# Editing a minibinder against a Cytophagales thioredoxin

The target is thiol reductase thioredoxin from Cytophagales.

Target sequence: MIELAEDNLNEIIASNDKVMVQYGATWCGNCRVTKPKFKRMAGENEGIVFVYVDAEKLPNSRKLAEVNNLPTFAGFKNGSLVSQAAGNKTETITGILDEVTNN

Starting minibinder: DPEEYEEAFDDLIEAVIDFFEENGLEHLEEILYDILAANVHDMKEFYRKVYEAVSKYVDDEIKKKFEEIYDKFFLQ

Backbone model:
Amino acid sequence: MIELAEDNLNEIIASNDKVMVQYGATWCGNCRVTKPKFKRMAGENEGIVFVYVDAEKLPNSRKLAEVNNLPTFAGFKNGSLVSQAAGNKTETITGILDEVTNN
Amino acid sequence: DPEEYEEAFDDLIEAVIDFFEENGLEHLEEILYDILAANVHDMKEFYRKVYEAVSKYVDDEIKKKFEEIYDKFFLQ
Repeated sequence: MIELAEDNLNEIIASNDKVMVQYGATWCGNCRVTKPKFKRMAGENEGIVFVYVDAEKLPNSRKLAEVNNLPTFAGFKNGSLVSQAAGNKTETITGILDEVTNN
Repeated sequence: DPEEYEEAFDDLIEAVIDFFEENGLEHLEEILYDILAANVHDMKEFYRKVYEAVSKYVDDEIKKKFEEIYDKFFLQ
């Protein structure tokens, strides 16, 4: 899992066919639980790039999805946003992952 | 150091998540959201609340494995 330091999510999405993103923030209590879950999923899905984005610190990376609540999960396939959802349920995250992996 | 403390707290949360996932206890992860929503900011209080909740659903063997997390984070 990449913890994004530079505001360059667009470059990661352009360079990788399948990208999963979690948008979070340091003040987000639910993100403290969903972040380690997302990290574990990254280890189980090595063909997919998983990126954690601080939506308060990285405004250009935030704009690549519609981030209204935290956490928000977004799936990118071949440079395009294909699915997103807010919430903390595992089914929400795996549903987006299925969209990214679906041919 | 407040930043080091918060990192250790996040490491504890991760260790609990890993424990639940490794032991087929993913359904207990909702307890963590409830505990953190109740403004539990102390690591030992967080561990104790999780331990109390877990103890209702697991046998002594799993409970002993969970106790190893305490040793990792609080006995050093």

Every structure and binding outcome here comes from computation, not experiment.

## Trial 1: D18E

D18E lengthens the binder's Asp18, which forms a salt bridge from helix 1 to the target's Arg40. Predicted binding is impaired. Glu18 only grazes Arg40, suggesting that the extra methylene carries the charge out of position.

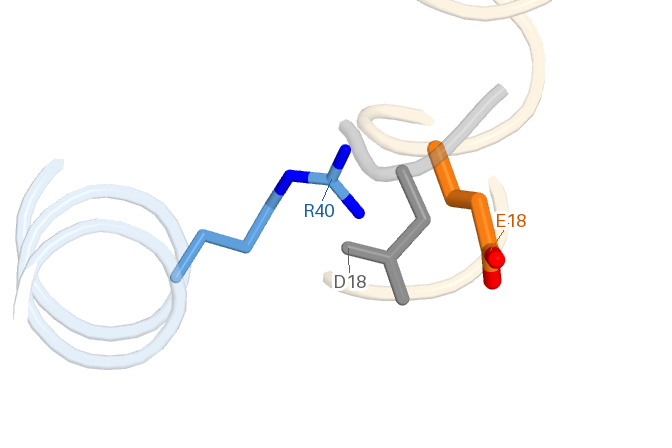
D18E beside Arg40, with the old side chain gray, the new one orange and target residues blue. Dashes in these pictures mark polar contacts in a single prediction; only those that persist from model to model count as bonds in the text.

## Trial 2: E21K

E21K reverses the charge of the binder's Glu21, which lies against the target's Arg40 and pairs with its charge. Per the model, the edit probably lowers affinity. Lys21 still touches Arg40, but the salt bridge is gone, and the two positive charges likely repel.

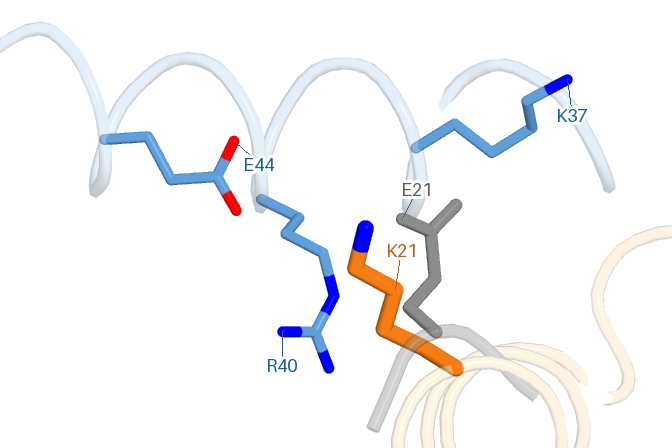
E21K with the target's Lys37, Arg40 and Glu44.

## Trial 3: E21N

E21N puts a neutral amide in place of the same Arg40 partner. The predicted effect on binding is a probable wash. Asn21 keeps the contact without the salt bridge. That bridge therefore seems dispensable, and lysine's penalty more likely came from its positive charge.

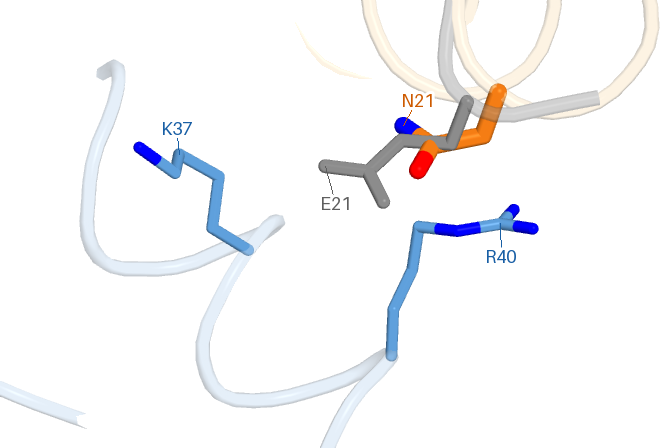
E21N with the target's Lys37 and Arg40.

## Trial 4: E29R

On binder helix 2, E29R replaces a glutamate that rests against the target's Lys37 and forms a salt bridge with it. The edit is predicted to make the binder far inferior to the running best. No reliable pose emerges, plausibly because an attraction to Lys37 becomes a repulsion.

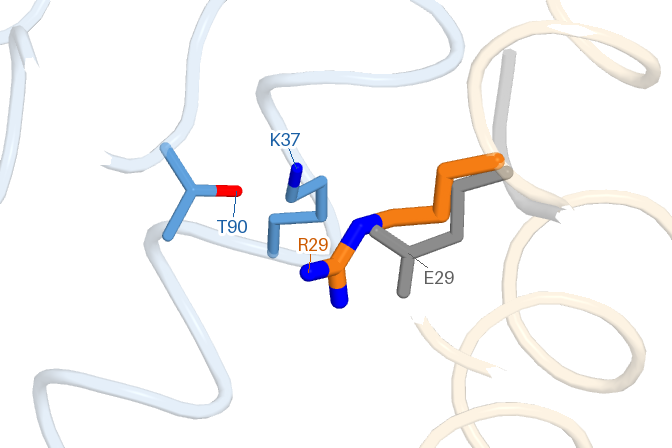
E29R overlaid on the earlier design's pose, with the target's Lys37 and Thr90.

## Trial 5: F9W

F9W enlarges the helix 1 ring that the binder lays against the target's Arg32. With the running best as the baseline, the edit lowers computed affinity. Trp9 also lies against Arg32, so the contacts do not explain the drop.

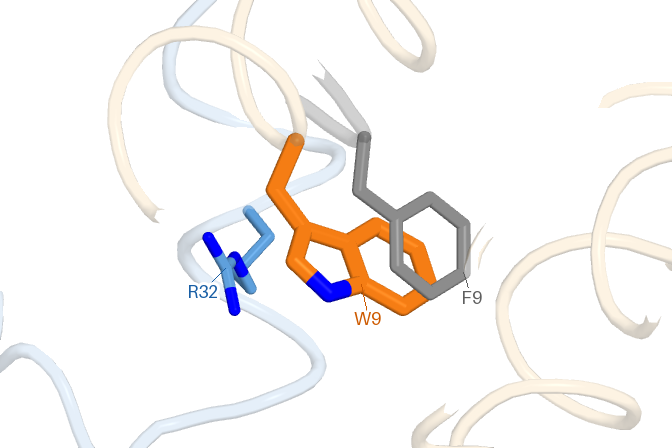
F9W beside the target's Arg32.

## Trial 6: L32V

L32V shortens the binder's Leu32, a hydrophobic contact from helix 2 to the target's Val33. Predicted binding is severely impaired. The complex cannot be modelled with confidence. Valine may fall short of Val33, and its branching near the backbone suits a helix less well.

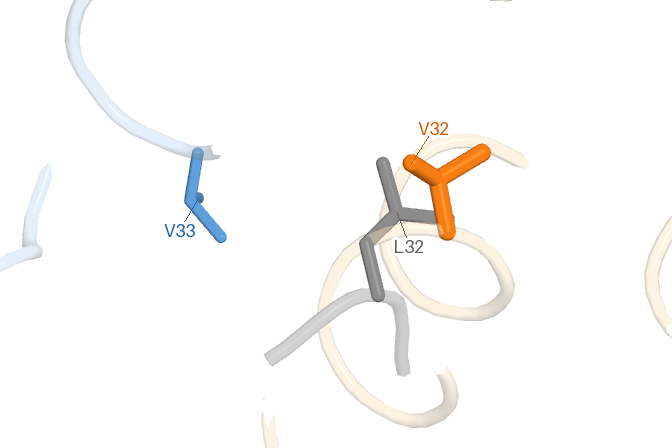
L32V beside the target's Val33.

## Trial 7: F9D

F9D swaps the binder's ring against target Arg32 for a small acid. The model suggests that this lowers affinity. Asp9 hardly reaches Arg32, binder Glu6 loses its salt bridge to that arginine, and binder Ile13 loses contact with target Val33. With tryptophan also disfavored, phenylalanine's size and shape appear to suit this spot.

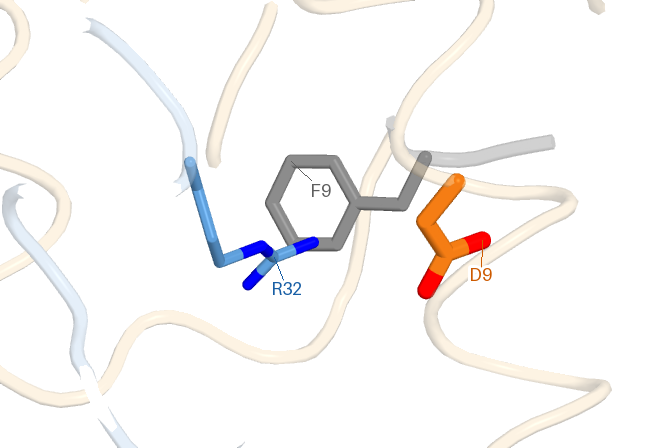
F9D beside the target's Arg32.

## Trial 8: Y33W

Y33W alters the binder's Tyr33, which sits on helix 2 against the target's Asn30, Val33, Thr34 and Asn88, and hydrogen-bonds to the Asn88 backbone. The computed verdict is a probable large impairment. No dependable pose is found. Tryptophan is bulkier and lacks the hydroxyl, so it may fit this niche poorly.

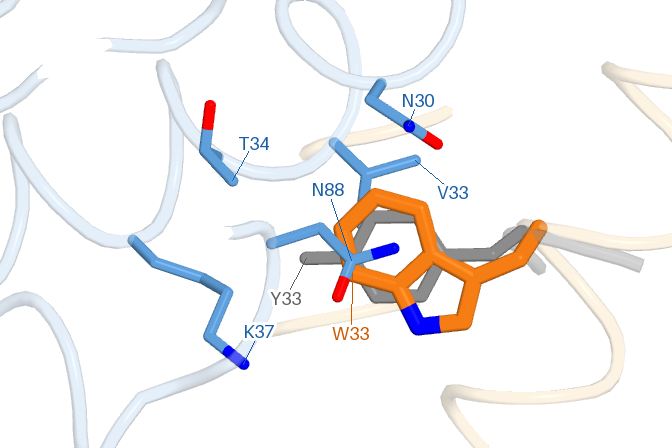
Y33W among the target's Asn30, Val33, Thr34, Lys37 and Asn88.

## Trial 9: E22D

E22D shortens the binder's Glu22, a helix 1 residue that only brushes the target's Arg40. In predicted binding, the edit makes the binder superior to the running best, and it is carried forward. Asp22 forms a salt bridge with Arg40. As at position 18, the shorter acid seems to place its charge better.

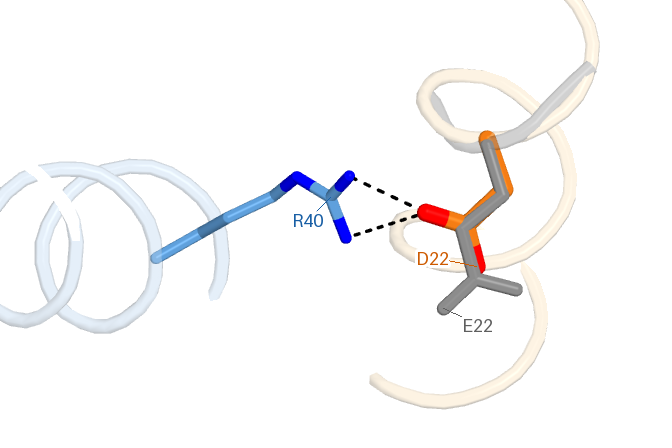
E22D beside the target's Arg40.

## Trial 10: Y33R

Y33R replaces the binder tyrosine that touches target Asn30, Val33, Thr34 and Asn88. Against the running best, now carrying Asp22, the edit sharply lowers computed affinity.

Arg33 retains Val33, Asn88 and the backbone hydrogen bond, but loses Asn30 and Thr34. Elsewhere, binder Ile13 and Leu32 leave target Val33, and binder Ile17 leaves target Lys37, which gains a salt bridge from binder Glu21. The hydrogen bond alone is apparently insufficient, and tyrosine's close fit probably supports the surrounding packing.

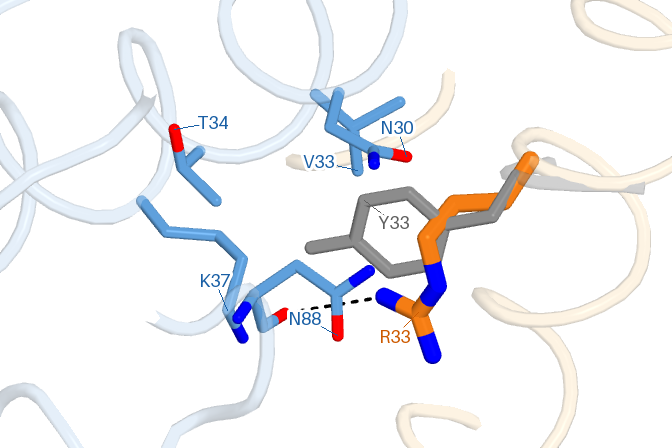
Y33R among the target's Asn30, Val33, Thr34, Lys37 and Asn88.

## Trial 11: E14W

E14W changes the binder's Glu14, which lies on helix 1 against the target's Pro36 and Lys39 and forms a salt bridge with the lysine. Binding is expected to be greatly impaired. The model settles on no trustworthy complex, perhaps because a large ring cannot replace the charge pair.

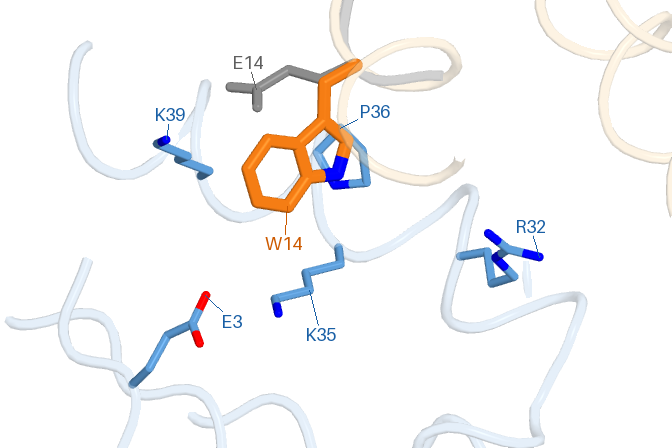
E14W with the target's Glu3, Arg32, Lys35, Pro36 and Lys39.

## Trial 12: I17S

I17S puts a small polar residue in place of the binder's Ile17, which in the running best leans from helix 1 onto the target's Lys37. Per the model, affinity probably falls steeply. The binder's placement becomes uncertain. Serine likely offers too little nonpolar surface to cover the lysine's hydrocarbon stem.

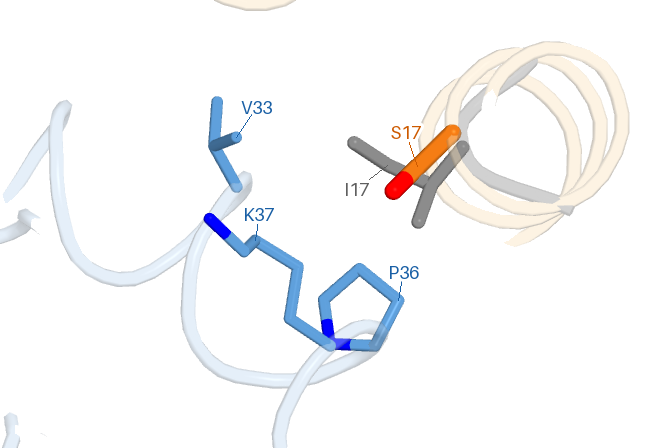
I17S overlaid on the earlier design's pose, with the target's Val33, Pro36 and Lys37.

## Trial 13: E29G

E29G removes the binder side chain that touches and pairs with the target's Lys37. The prediction is a probable large impairment. No convincing pose results. Glycine adds no repulsion, so losing the glutamate may be harmful in itself, although glycine could also loosen helix 2.

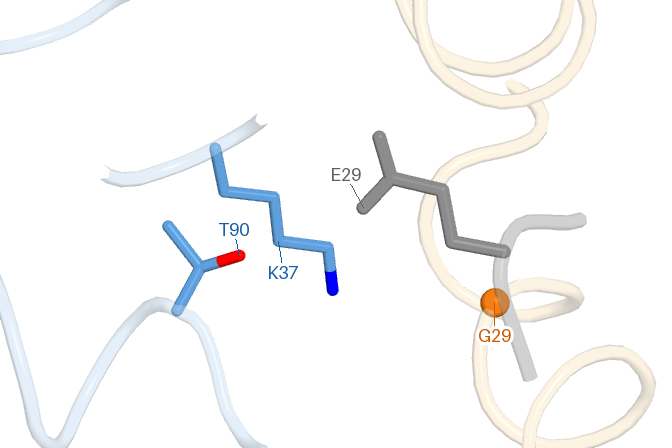
E29G with the target's Lys37 and Thr90.

## Trial 14: E14N

E14N substitutes a shorter, neutral residue for the binder glutamate against target Pro36 and Lys39. The binder is predicted to be far inferior to the running best. Its pose is again unresolved. Both asparagine and tryptophan remove the negative charge, which points to the Lys39 salt bridge as important.

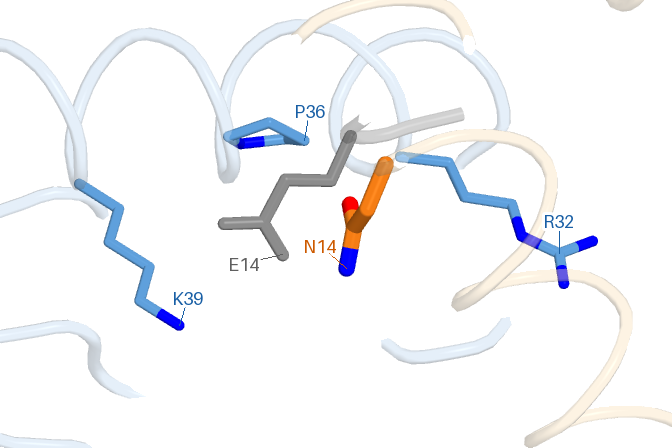
E14N with the target's Arg32, Pro36 and Lys39.

## Trial 15: D22R

D22R reverses the charge of the binder's Asp22, a salt-bridge partner of the target's Arg40. Relative to the running best, the edit greatly lowers modelled affinity. No credible complex is obtained. Arginine here presumably repels Arg40 as well as forfeiting the bridge.

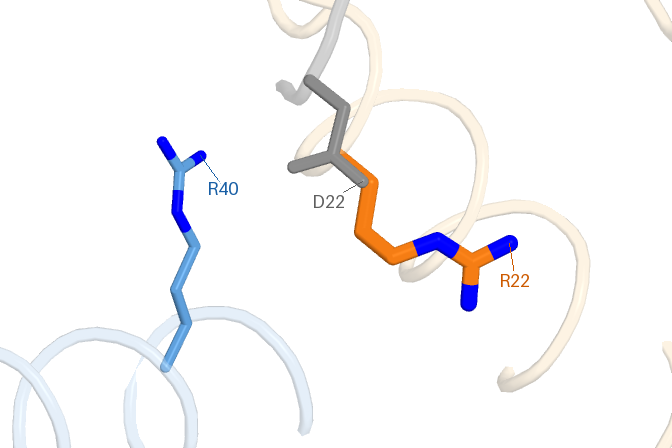
D22R beside the target's Arg40.

## Trial 16: E29W

E29W puts a large aromatic in place of the binder glutamate paired with target Lys37. Computed binding is heavily impaired. There is no reliable pose to inspect. Positive, tiny and bulky replacements all fare badly, suggesting that the acid itself is what matters.

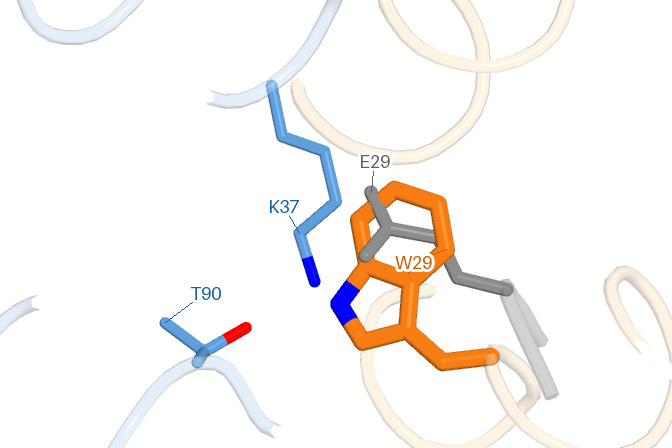
E29W overlaid on the earlier design's pose, with the target's Lys37 and Thr90.

## Trial 17: L36F

L36F enlarges the binder's Leu36, which only skims the target's Gly29, Arg32 and Val33 from helix 2. Per the model, the edit probably boosts affinity, and it joins E22D in the running best. Phe36 settles against Gly29 and Val33, although binder Ile13 loses its Val33 contact. Because glycine has no side chain, it likely leaves room that a flat ring fills better than leucine.

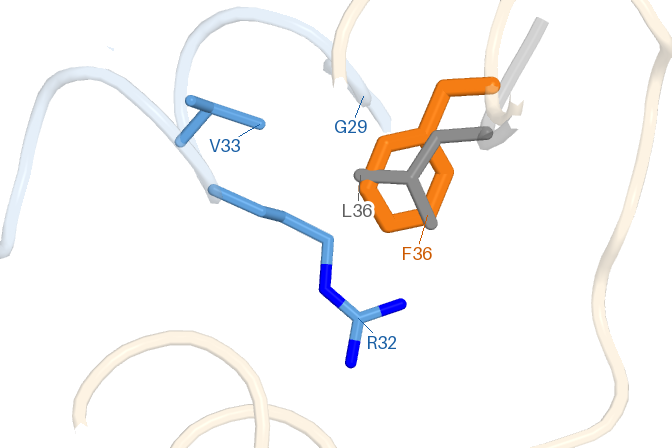
L36F with the target's Gly29, Arg32 and Val33.

## Trial 18: F36Q

F36Q exchanges the binder's ring against target Gly29 and Val33 for a flexible polar side chain. The computed result is a probable large impairment. The binder cannot be placed with confidence. Across leucine, phenylalanine and glutamine, the pattern suggests that this patch rewards broad nonpolar cover.

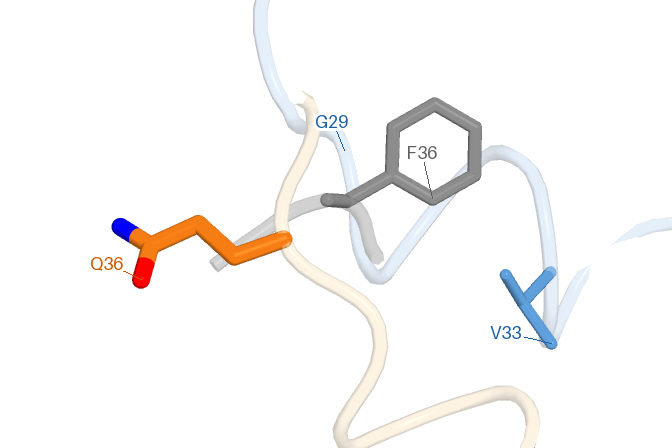
F36Q overlaid on the earlier design's pose, with the target's Gly29 and Val33.

## The overall best

The best design carries E22D and L36F. Its predicted binding is far better than that of the start, and its interface is modelled with confidence.

Final sequence: DPEEYEEAFDDLIEAVIDFFEDNGLEHLEEILYDIFAANVHDMKEFYRKVYEAVSKYVDDEIKKKFEEIYDKFFLQ

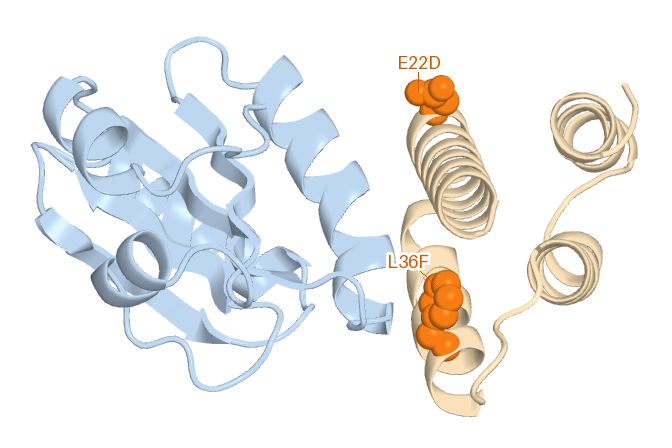
The whole final complex, with the target pale blue, the binder pale orange and the side chains changed from the start as orange spheres.

## What this target wants

The predictions favor acids facing the target's basic residues. Binder Glu14 pairs with target Lys39, and binder Glu29 with target Lys37, and neither tolerates the replacements tried. Against target Arg40, aspartate is preferred to glutamate at binder positions 18 and 22, while position 21 also accepts neutral asparagine. Binder Glu6 and Asp10 pair with target Arg32, but neither has been edited.

The predictions also favor closely fitted hydrophobic and aromatic side chains. The binder's Phe9 rests on the target's Arg32, its Ile17 on Pro36 and Lys37, its Leu32 on Val33, and its Phe36 on Gly29 and Val33. Its Tyr33 combines contact with target Asn30, Val33, Thr34 and Asn88 with a hydrogen bond to the Asn88 backbone.

On the binder, the predictions argue against positive charge at positions 21, 22, 29 and 33, tryptophan at 9, 14, 29 and 33, polar replacements at 9, 17 and 36, and shortening Leu32 to valine.